Target, 8-oxo-dGTP diphosphatase from Oscillospiraceae: MCSVSAAILYQHQKLLIGQRKAGDSCPLLWEFPGGKQESNETAERCVVRECREELGIVVKPLSVCYRTVYAYPDRTVRLIFFFVKKVCGKEQTYVHNKLLWVPPDKLKQYSFCPANHELIYKLSHTSLDIFEKIFGD

Starting nanobody, numbered sequentially along its chain: QVQLQESGGGLVQAGGSLRLSCAASGYTFSLLNMGWYRQAPGKEREFVAAIHYAGITTYADSVKGRFTISRDNAKNTVYLQMNSLKPEDTAVYYCAAARSFDRGMEYWGQGTQVTVSS

All structures and binding outcomes here are computed predictions, not measurements.

## Trial 1: position 52

His52→Tyr, in the nanobody's CDR2, is predicted to impair binding relative to the starting design. The histidine rests against the target's Pro114, whereas the tyrosine variant cannot be placed reliably on the target. The longer ring may not fit beside the proline. The starting sequence remains the best design so far.

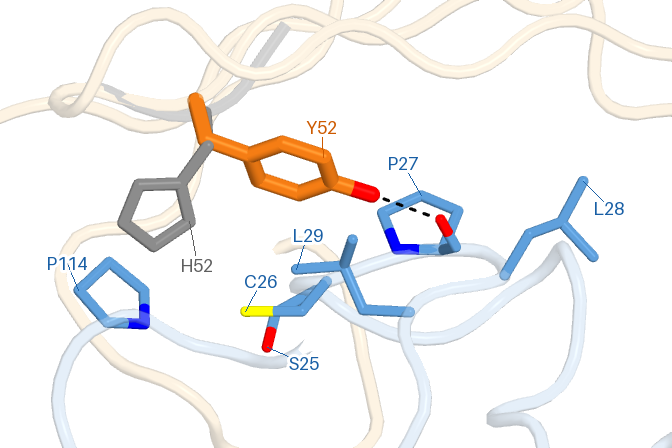
His52→Tyr is shown with the old side chain in gray, the new one in orange and the target's residues, including Pro27 and Pro114, in blue. In every panel, a dashed line is a polar contact in that particular model; some don't hold up in repeat predictions, and the text doesn't count them.

## Trial 2: positions 27 and 50

Tyr27→Phe in CDR1 and Ala50→Pro in CDR2 are together computed to be unfavorable, and neither is kept. Tyr27 hydrogen-bonds to the backbone of the target's Pro73, and Ala50 sits against its Pro27. Phenylalanine lacks the hydroxyl and proline constrains the backbone, so either could be responsible. The variant's position on the target is too uncertain to tell.

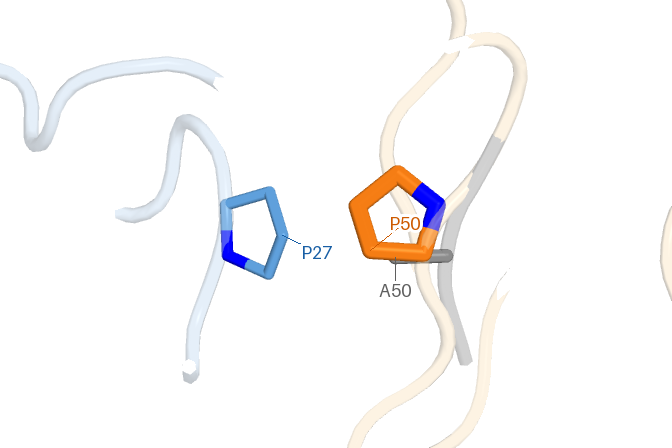
Ala50→Pro is shown beside the target's Pro27, with the variant laid onto the earlier design's pose.

## Trial 3: position 100

Ser100→Gly, in CDR3, leaves predicted binding about the same and is not adopted. Glycine gives up the serine's hydrogen bonds to the target's Asp74 and Arg75 but keeps the backbone bond to Ser25. The nanobody's Asp102 meanwhile gains backbone hydrogen bonds with the target's Arg20 and Ser25, which may offset the loss.

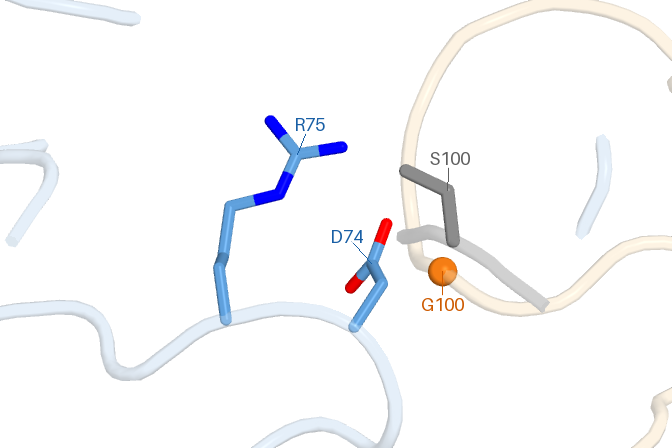
Ser100→Gly is shown with the target's Asp74 and Arg75.

## Trial 4: position 54

With Ala54→Ile in CDR2, the nanobody is predicted to bind worse, so alanine stays. The small methyl group only grazes the target's Pro114. Isoleucine offers more nonpolar surface, but the variant has no dependable binding geometry, perhaps because there is too little room for a branched side chain.

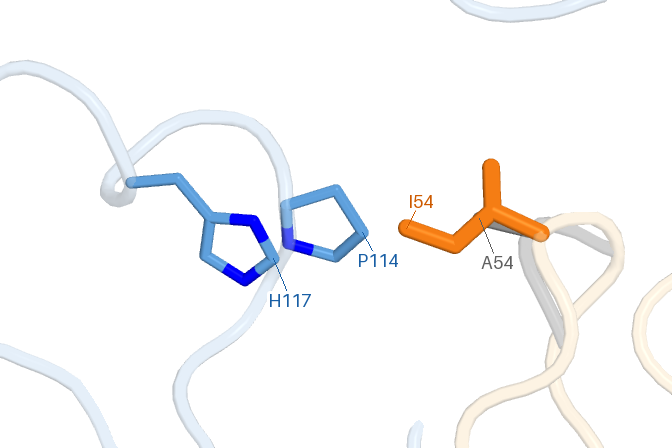
Ala54→Ile is shown with the target's Pro114 and His117.

## Trial 5: positions 53 and 102

A variant combining Tyr53→Ile in CDR2 with Asp102→Gln in CDR3 scores below the best design so far and is set aside. Tyr53 lies against the target's Pro73, while Asp102 forms salt bridges with its Lys36 and Arg75 and a backbone hydrogen bond to Ser25. The mutations remove an aromatic ring and a negative charge at once. Their effects cannot be separated, and the new contacts are uncertain.

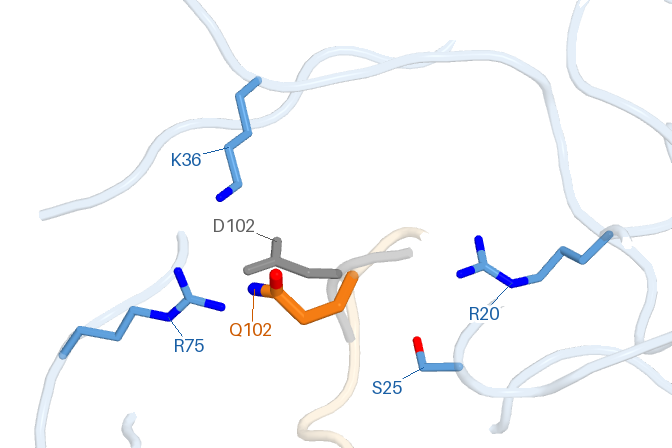
Asp102→Gln is shown with the target's Arg20, Ser25, Lys36 and Arg75.

## Trial 6: position 53

Tyr53→Phe is computed to be unfavorable, and tyrosine is retained. Phenylalanine preserves the ring that meets the target's Pro73, yet the variant does not settle into a trustworthy pose. This suggests that the hydroxyl matters, although the starting contacts show no hydrogen bond that would explain why.

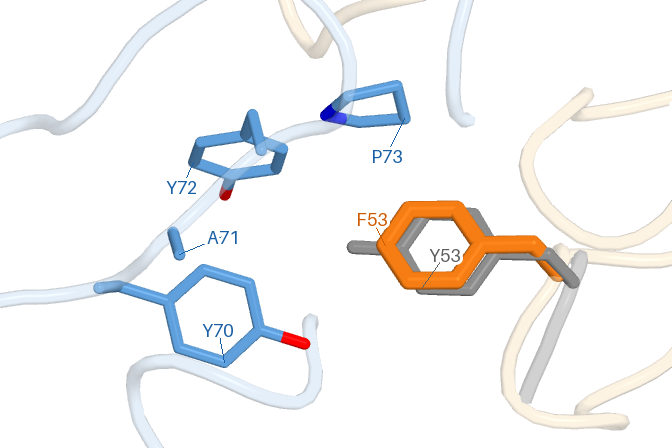
Tyr53→Phe is shown with the target's Tyr70, Tyr72 and Pro73.

## Trial 7: position 58

The CDR2 mutation Thr58→Leu is predicted to impair binding and is dropped. Threonine hydrogen-bonds to the backbone of the target's Pro27 while nestling against Leu28 and Leu29. Leucine might seem suited to those nonpolar neighbors, but it is larger and has no hydroxyl. Either difference could explain why the modelled complex becomes unreliable.

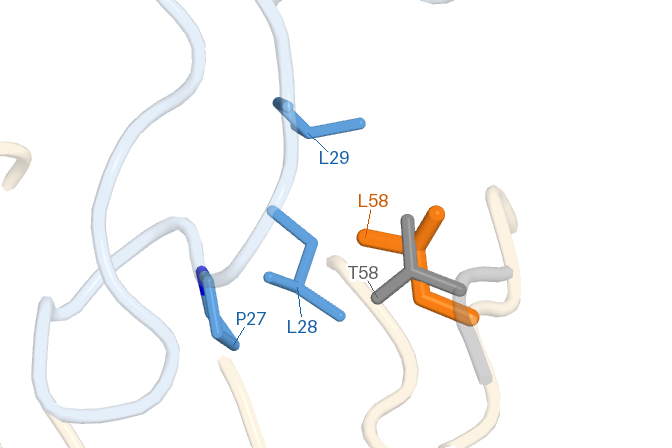
Thr58→Leu is shown with the target's Pro27, Leu28 and Leu29.

## Trial 8: position 101

Phe101→Thr, in CDR3, makes no clear difference to predicted binding, and phenylalanine stays. Its ring contacts the target's Val4, Lys36, Tyr72, Arg75 and Val77. Threonine touches just Cys26 and Tyr72 but preserves the backbone hydrogen bonds to Arg20 and Ser25. The nanobody's Ser100 also loses its bond to the target's Asp74. The phenyl ring apparently contributes less than its broad contact suggests.

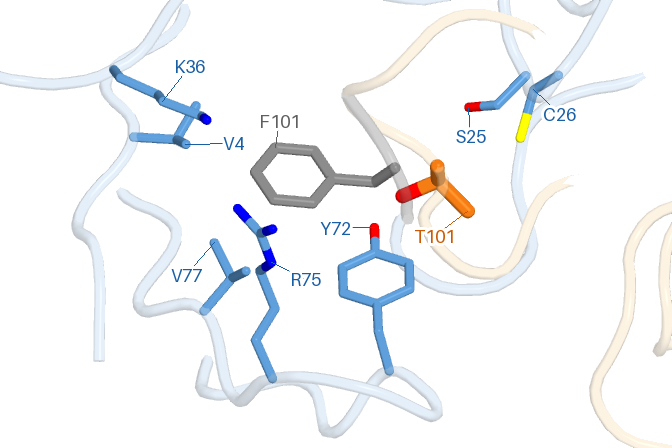
Phe101→Thr is shown with the target's Val4, Cys26, Lys36, Tyr72, Arg75 and Val77.

## Trial 9: positions 101 and 102

Together, Phe101→Tyr and Asp102→Ser are predicted to improve binding, and both are carried into a new best design so far. Tyr101 hydrogen-bonds to the target's Asp74 and lies against Asp74 and Arg75, giving up the phenylalanine's other contacts. Ser102 keeps the backbone bond to Ser25 but loses the salt bridges with Lys36 and Arg75. The nanobody's Ser100 trades its bonds to the target's Asp74 and Arg75 for contact with Tyr72.

The salt bridges thus appear dispensable in this combination. A neutral loop with a hydroxyl facing Asp74 may suit this surface, but neither mutation can be credited alone.

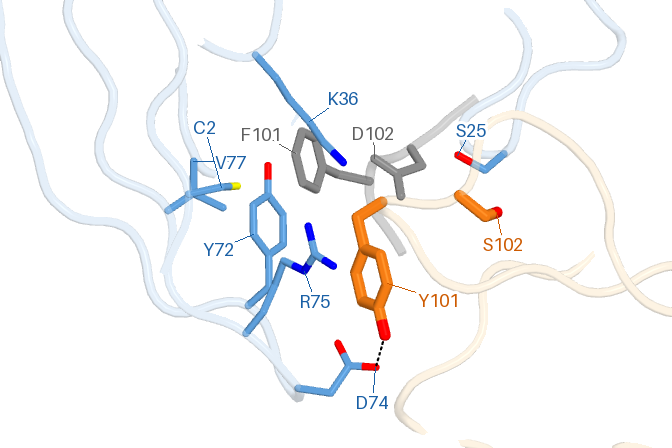
Phe101→Tyr and Asp102→Ser are shown with the target's Ser25, Lys36, Tyr72, Asp74 and Arg75.

## Trial 10: positions 53 and 102

Tyr53→Thr with Ser102→His scores far below the best design so far, and both are discarded. Threonine removes the ring that meets the target's Pro73, while histidine adds bulk where the nanobody's backbone bonds to the target's Ser25. No credible pose emerges. The result fits the earlier losses on replacing Tyr53, though histidine may contribute too.

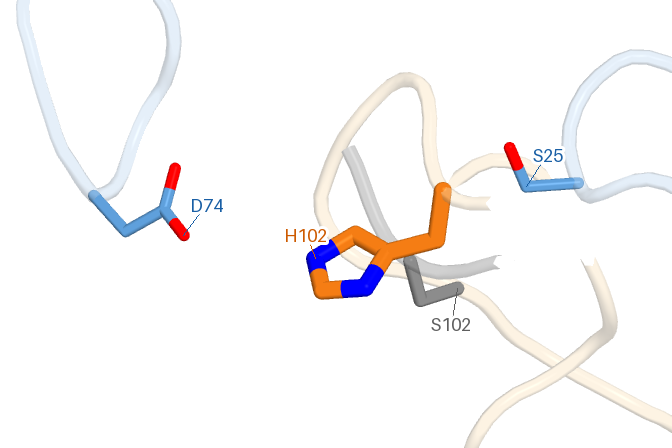
Ser102→His is shown with the target's Ser25 and Asp74.

## Trial 11: position 33

Asn33→Thr, in CDR1, is computed to be strongly unfavorable, so asparagine remains. Its amide hydrogen-bonds to the backbone of the target's Ser25. Threonine is also polar, but it is shorter and branches near the backbone, so it may fit poorly against this target loop. The variant's placement is too doubtful to confirm that.

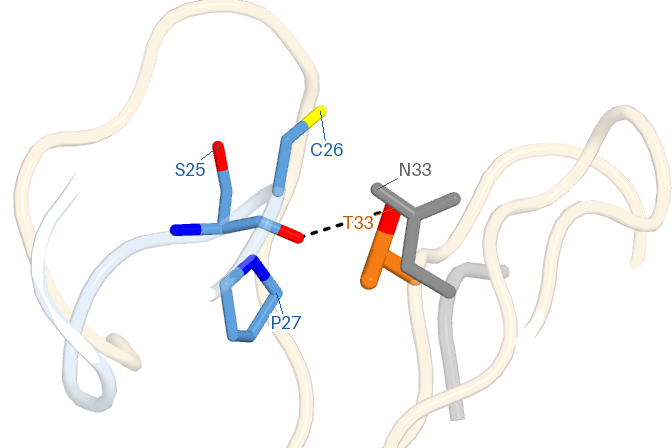
Asn33→Thr is shown with the target's Ser25, Cys26 and Pro27.

## Trial 12: position 104

The nanobody is predicted to bind worse with Gly104→Pro in CDR3, and glycine is kept. Both residues only brush the target's Gly23, Asp24 and Ser25, so the changes lie elsewhere. The nanobody's Arg103 now presses against the target's Arg20, a like charge, and Asn33 loses its bond to the target's Ser25. Ile56 gains contact with the target's Leu29. Proline's rigidity may push CDR3 into a less suitable shape.

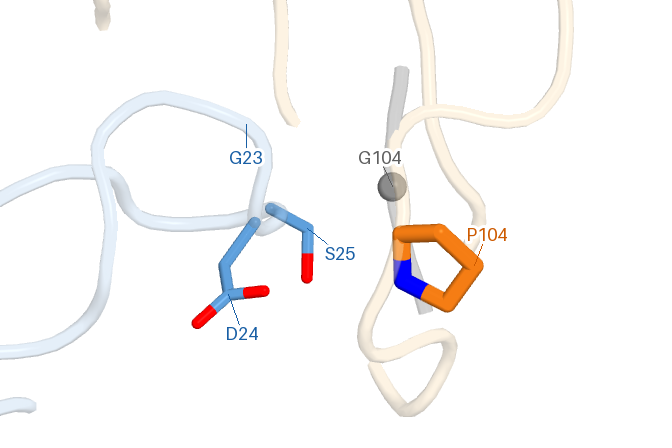
Gly104→Pro is shown with the target's Gly23, Asp24 and Ser25.

## Trial 13: positions 58 and 59

Pairing Thr58→Met with Tyr59→Phe in CDR2 is predicted to impair binding severely, and neither goes forward. Methionine, like leucine, cannot reproduce the threonine's hydrogen bond to the target's Pro27 backbone, while Tyr59 has only a glancing contact with its Leu28. Position 58 is therefore the likelier cause, but the mutations are not separated and the variant's pose is unresolved.

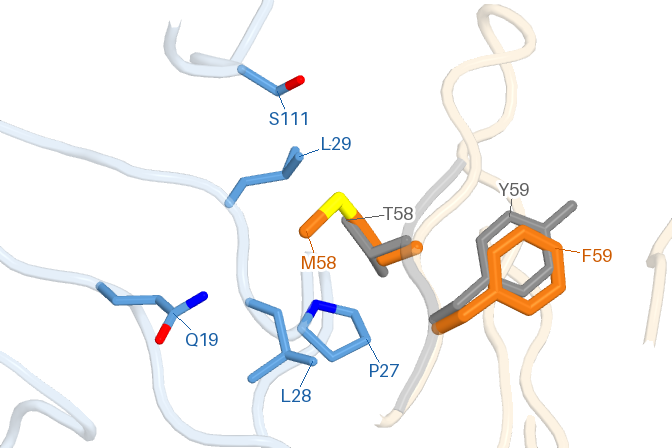
Thr58→Met and Tyr59→Phe are shown with the target's Pro27, Leu28 and Leu29.

## Trial 14: positions 27 and 59

The combination of Tyr27→Phe and Tyr59→Gly scores below the best design so far and is not retained. Tyr27 now hydrogen-bonds to the target's Asp74, whereas phenylalanine makes no consistent contact with the target. Position 59 stays marginally in touch with the target's Leu28. The missing hydroxyl at 27 is a plausible cause, although glycine could also loosen CDR2.

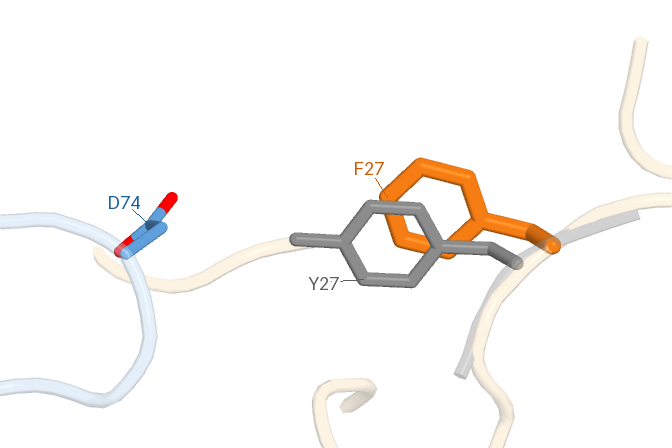
Tyr27→Phe is shown with the target's Asp74.

## Trial 15: position 100

Ser100→Tyr is computed to be favorable, and the variant becomes the best design so far. Tyrosine keeps the backbone bond to the target's Ser25 and the contact with Tyr72, then adds packing against Arg75 and a hydrogen bond to Asp74. A ring tipped with a hydroxyl seems well matched to this mixed aromatic and charged patch.

The wider interface shifts too. The nanobody's Tyr27 gains contact with the target's Pro73, and Asn33 and His52 both meet its Cys26. Tyr53 leaves the target's Pro73, Ala98 leaves its Ser25, and Asn33 loses its bond to Ser25, so that bond appears not to be essential.

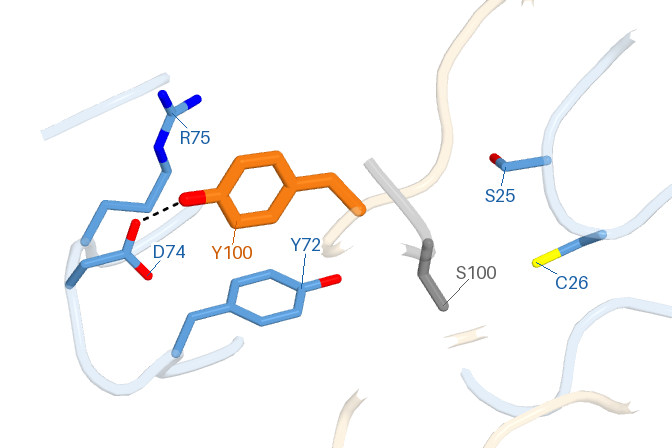
Ser100→Tyr is shown with the target's Ser25, Cys26, Tyr72, Asp74 and Arg75.

## Trial 16: position 100

With Tyr100→Leu, the design is predicted to bind far worse, so tyrosine stays. Leucine retains the backbone bond to the target's Ser25 and the packing against Tyr72 and Arg75, and even reaches Val77, but it cannot hydrogen-bond to Asp74. The nanobody's Leu31 gains the target's Tyr72, while His52 loses its Cys26. Nonpolar bulk alone seems insufficient here, with the hydroxyl, the flat ring or both making the difference.

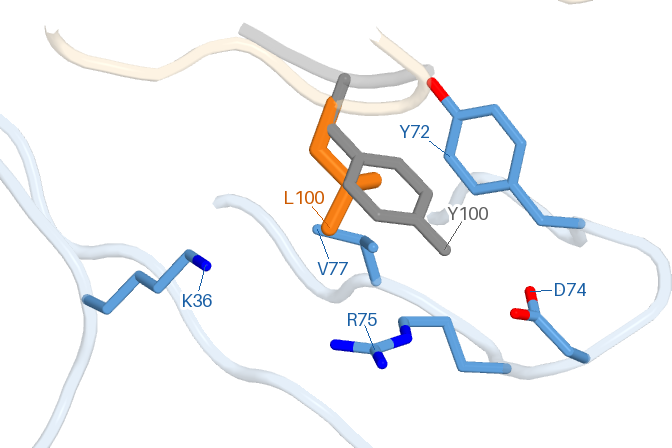
Tyr100→Leu is shown with the target's Tyr72, Asp74, Arg75 and Val77.

## The resulting design

The best design overall comes from trial 15 and carries Ser100→Tyr, Phe101→Tyr and Asp102→Ser. It is predicted to bind far better than the starting nanobody, with moderate confidence in the modelled interface.

Final sequence: QVQLQESGGGLVQAGGSLRLSCAASGYTFSLLNMGWYRQAPGKEREFVAAIHYAGITTYADSVKGRFTISRDNAKNTVYLQMNSLKPEDTAVYYCAAARYYSRGMEYWGQGTQVTVSS

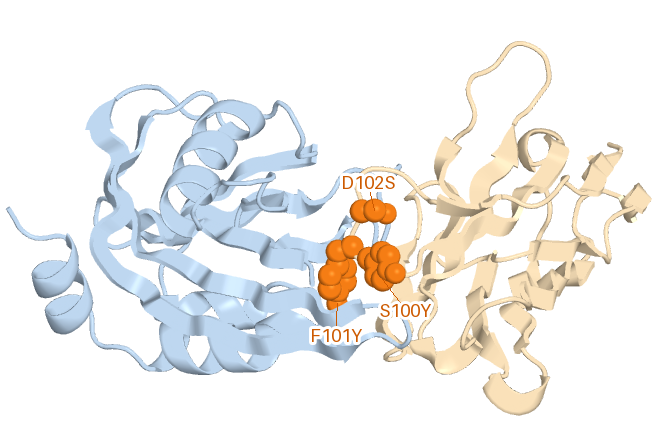
The whole final complex shows the target in pale blue and the nanobody in pale orange, with orange spheres for the side chains changed from the start.

## What the predictions favor

At the target's Tyr70–Arg75 stretch, the predictions favor tyrosines, which combine packing with hydrogen bonding. The nanobody's Tyr100 and Tyr27 both bond to the target's Asp74, Arg99 forms a salt bridge with it, and Tyr53 bonds to the target's Tyr70. Tyr101 is favored together with a small, neutral Ser102. In the final model it lies against the target's Cys26, Cys113 and Ala115, so its earlier bond to Asp74 need not be what makes it useful.

Along the target's Ala22–Leu29 stretch, compact polar side chains and backbone hydrogen bonds are favored. The nanobody's Thr58 bonds to the target's Pro27 backbone, Asn33 touches its Cys26, and Tyr100 and Ser102 hold its Ser25. A flexible Gly104 bonds to the target's Asp24, and His52 and a small Ala54 fit beside its Pro114. The nanobody's Arg103 forms salt bridges with the target's Asp24, Glu31 and Glu54, and framework residues Tyr37 and Phe47 meet its Ala22, though no trial tests these three positions.

The predictions argue against enlarging positions 52, 54 and 58, putting threonine at 33 or proline at 104, and replacing Tyr53 or Tyr100 with purely nonpolar residues. The same caution applies to Tyr27, on the weaker evidence of paired mutations.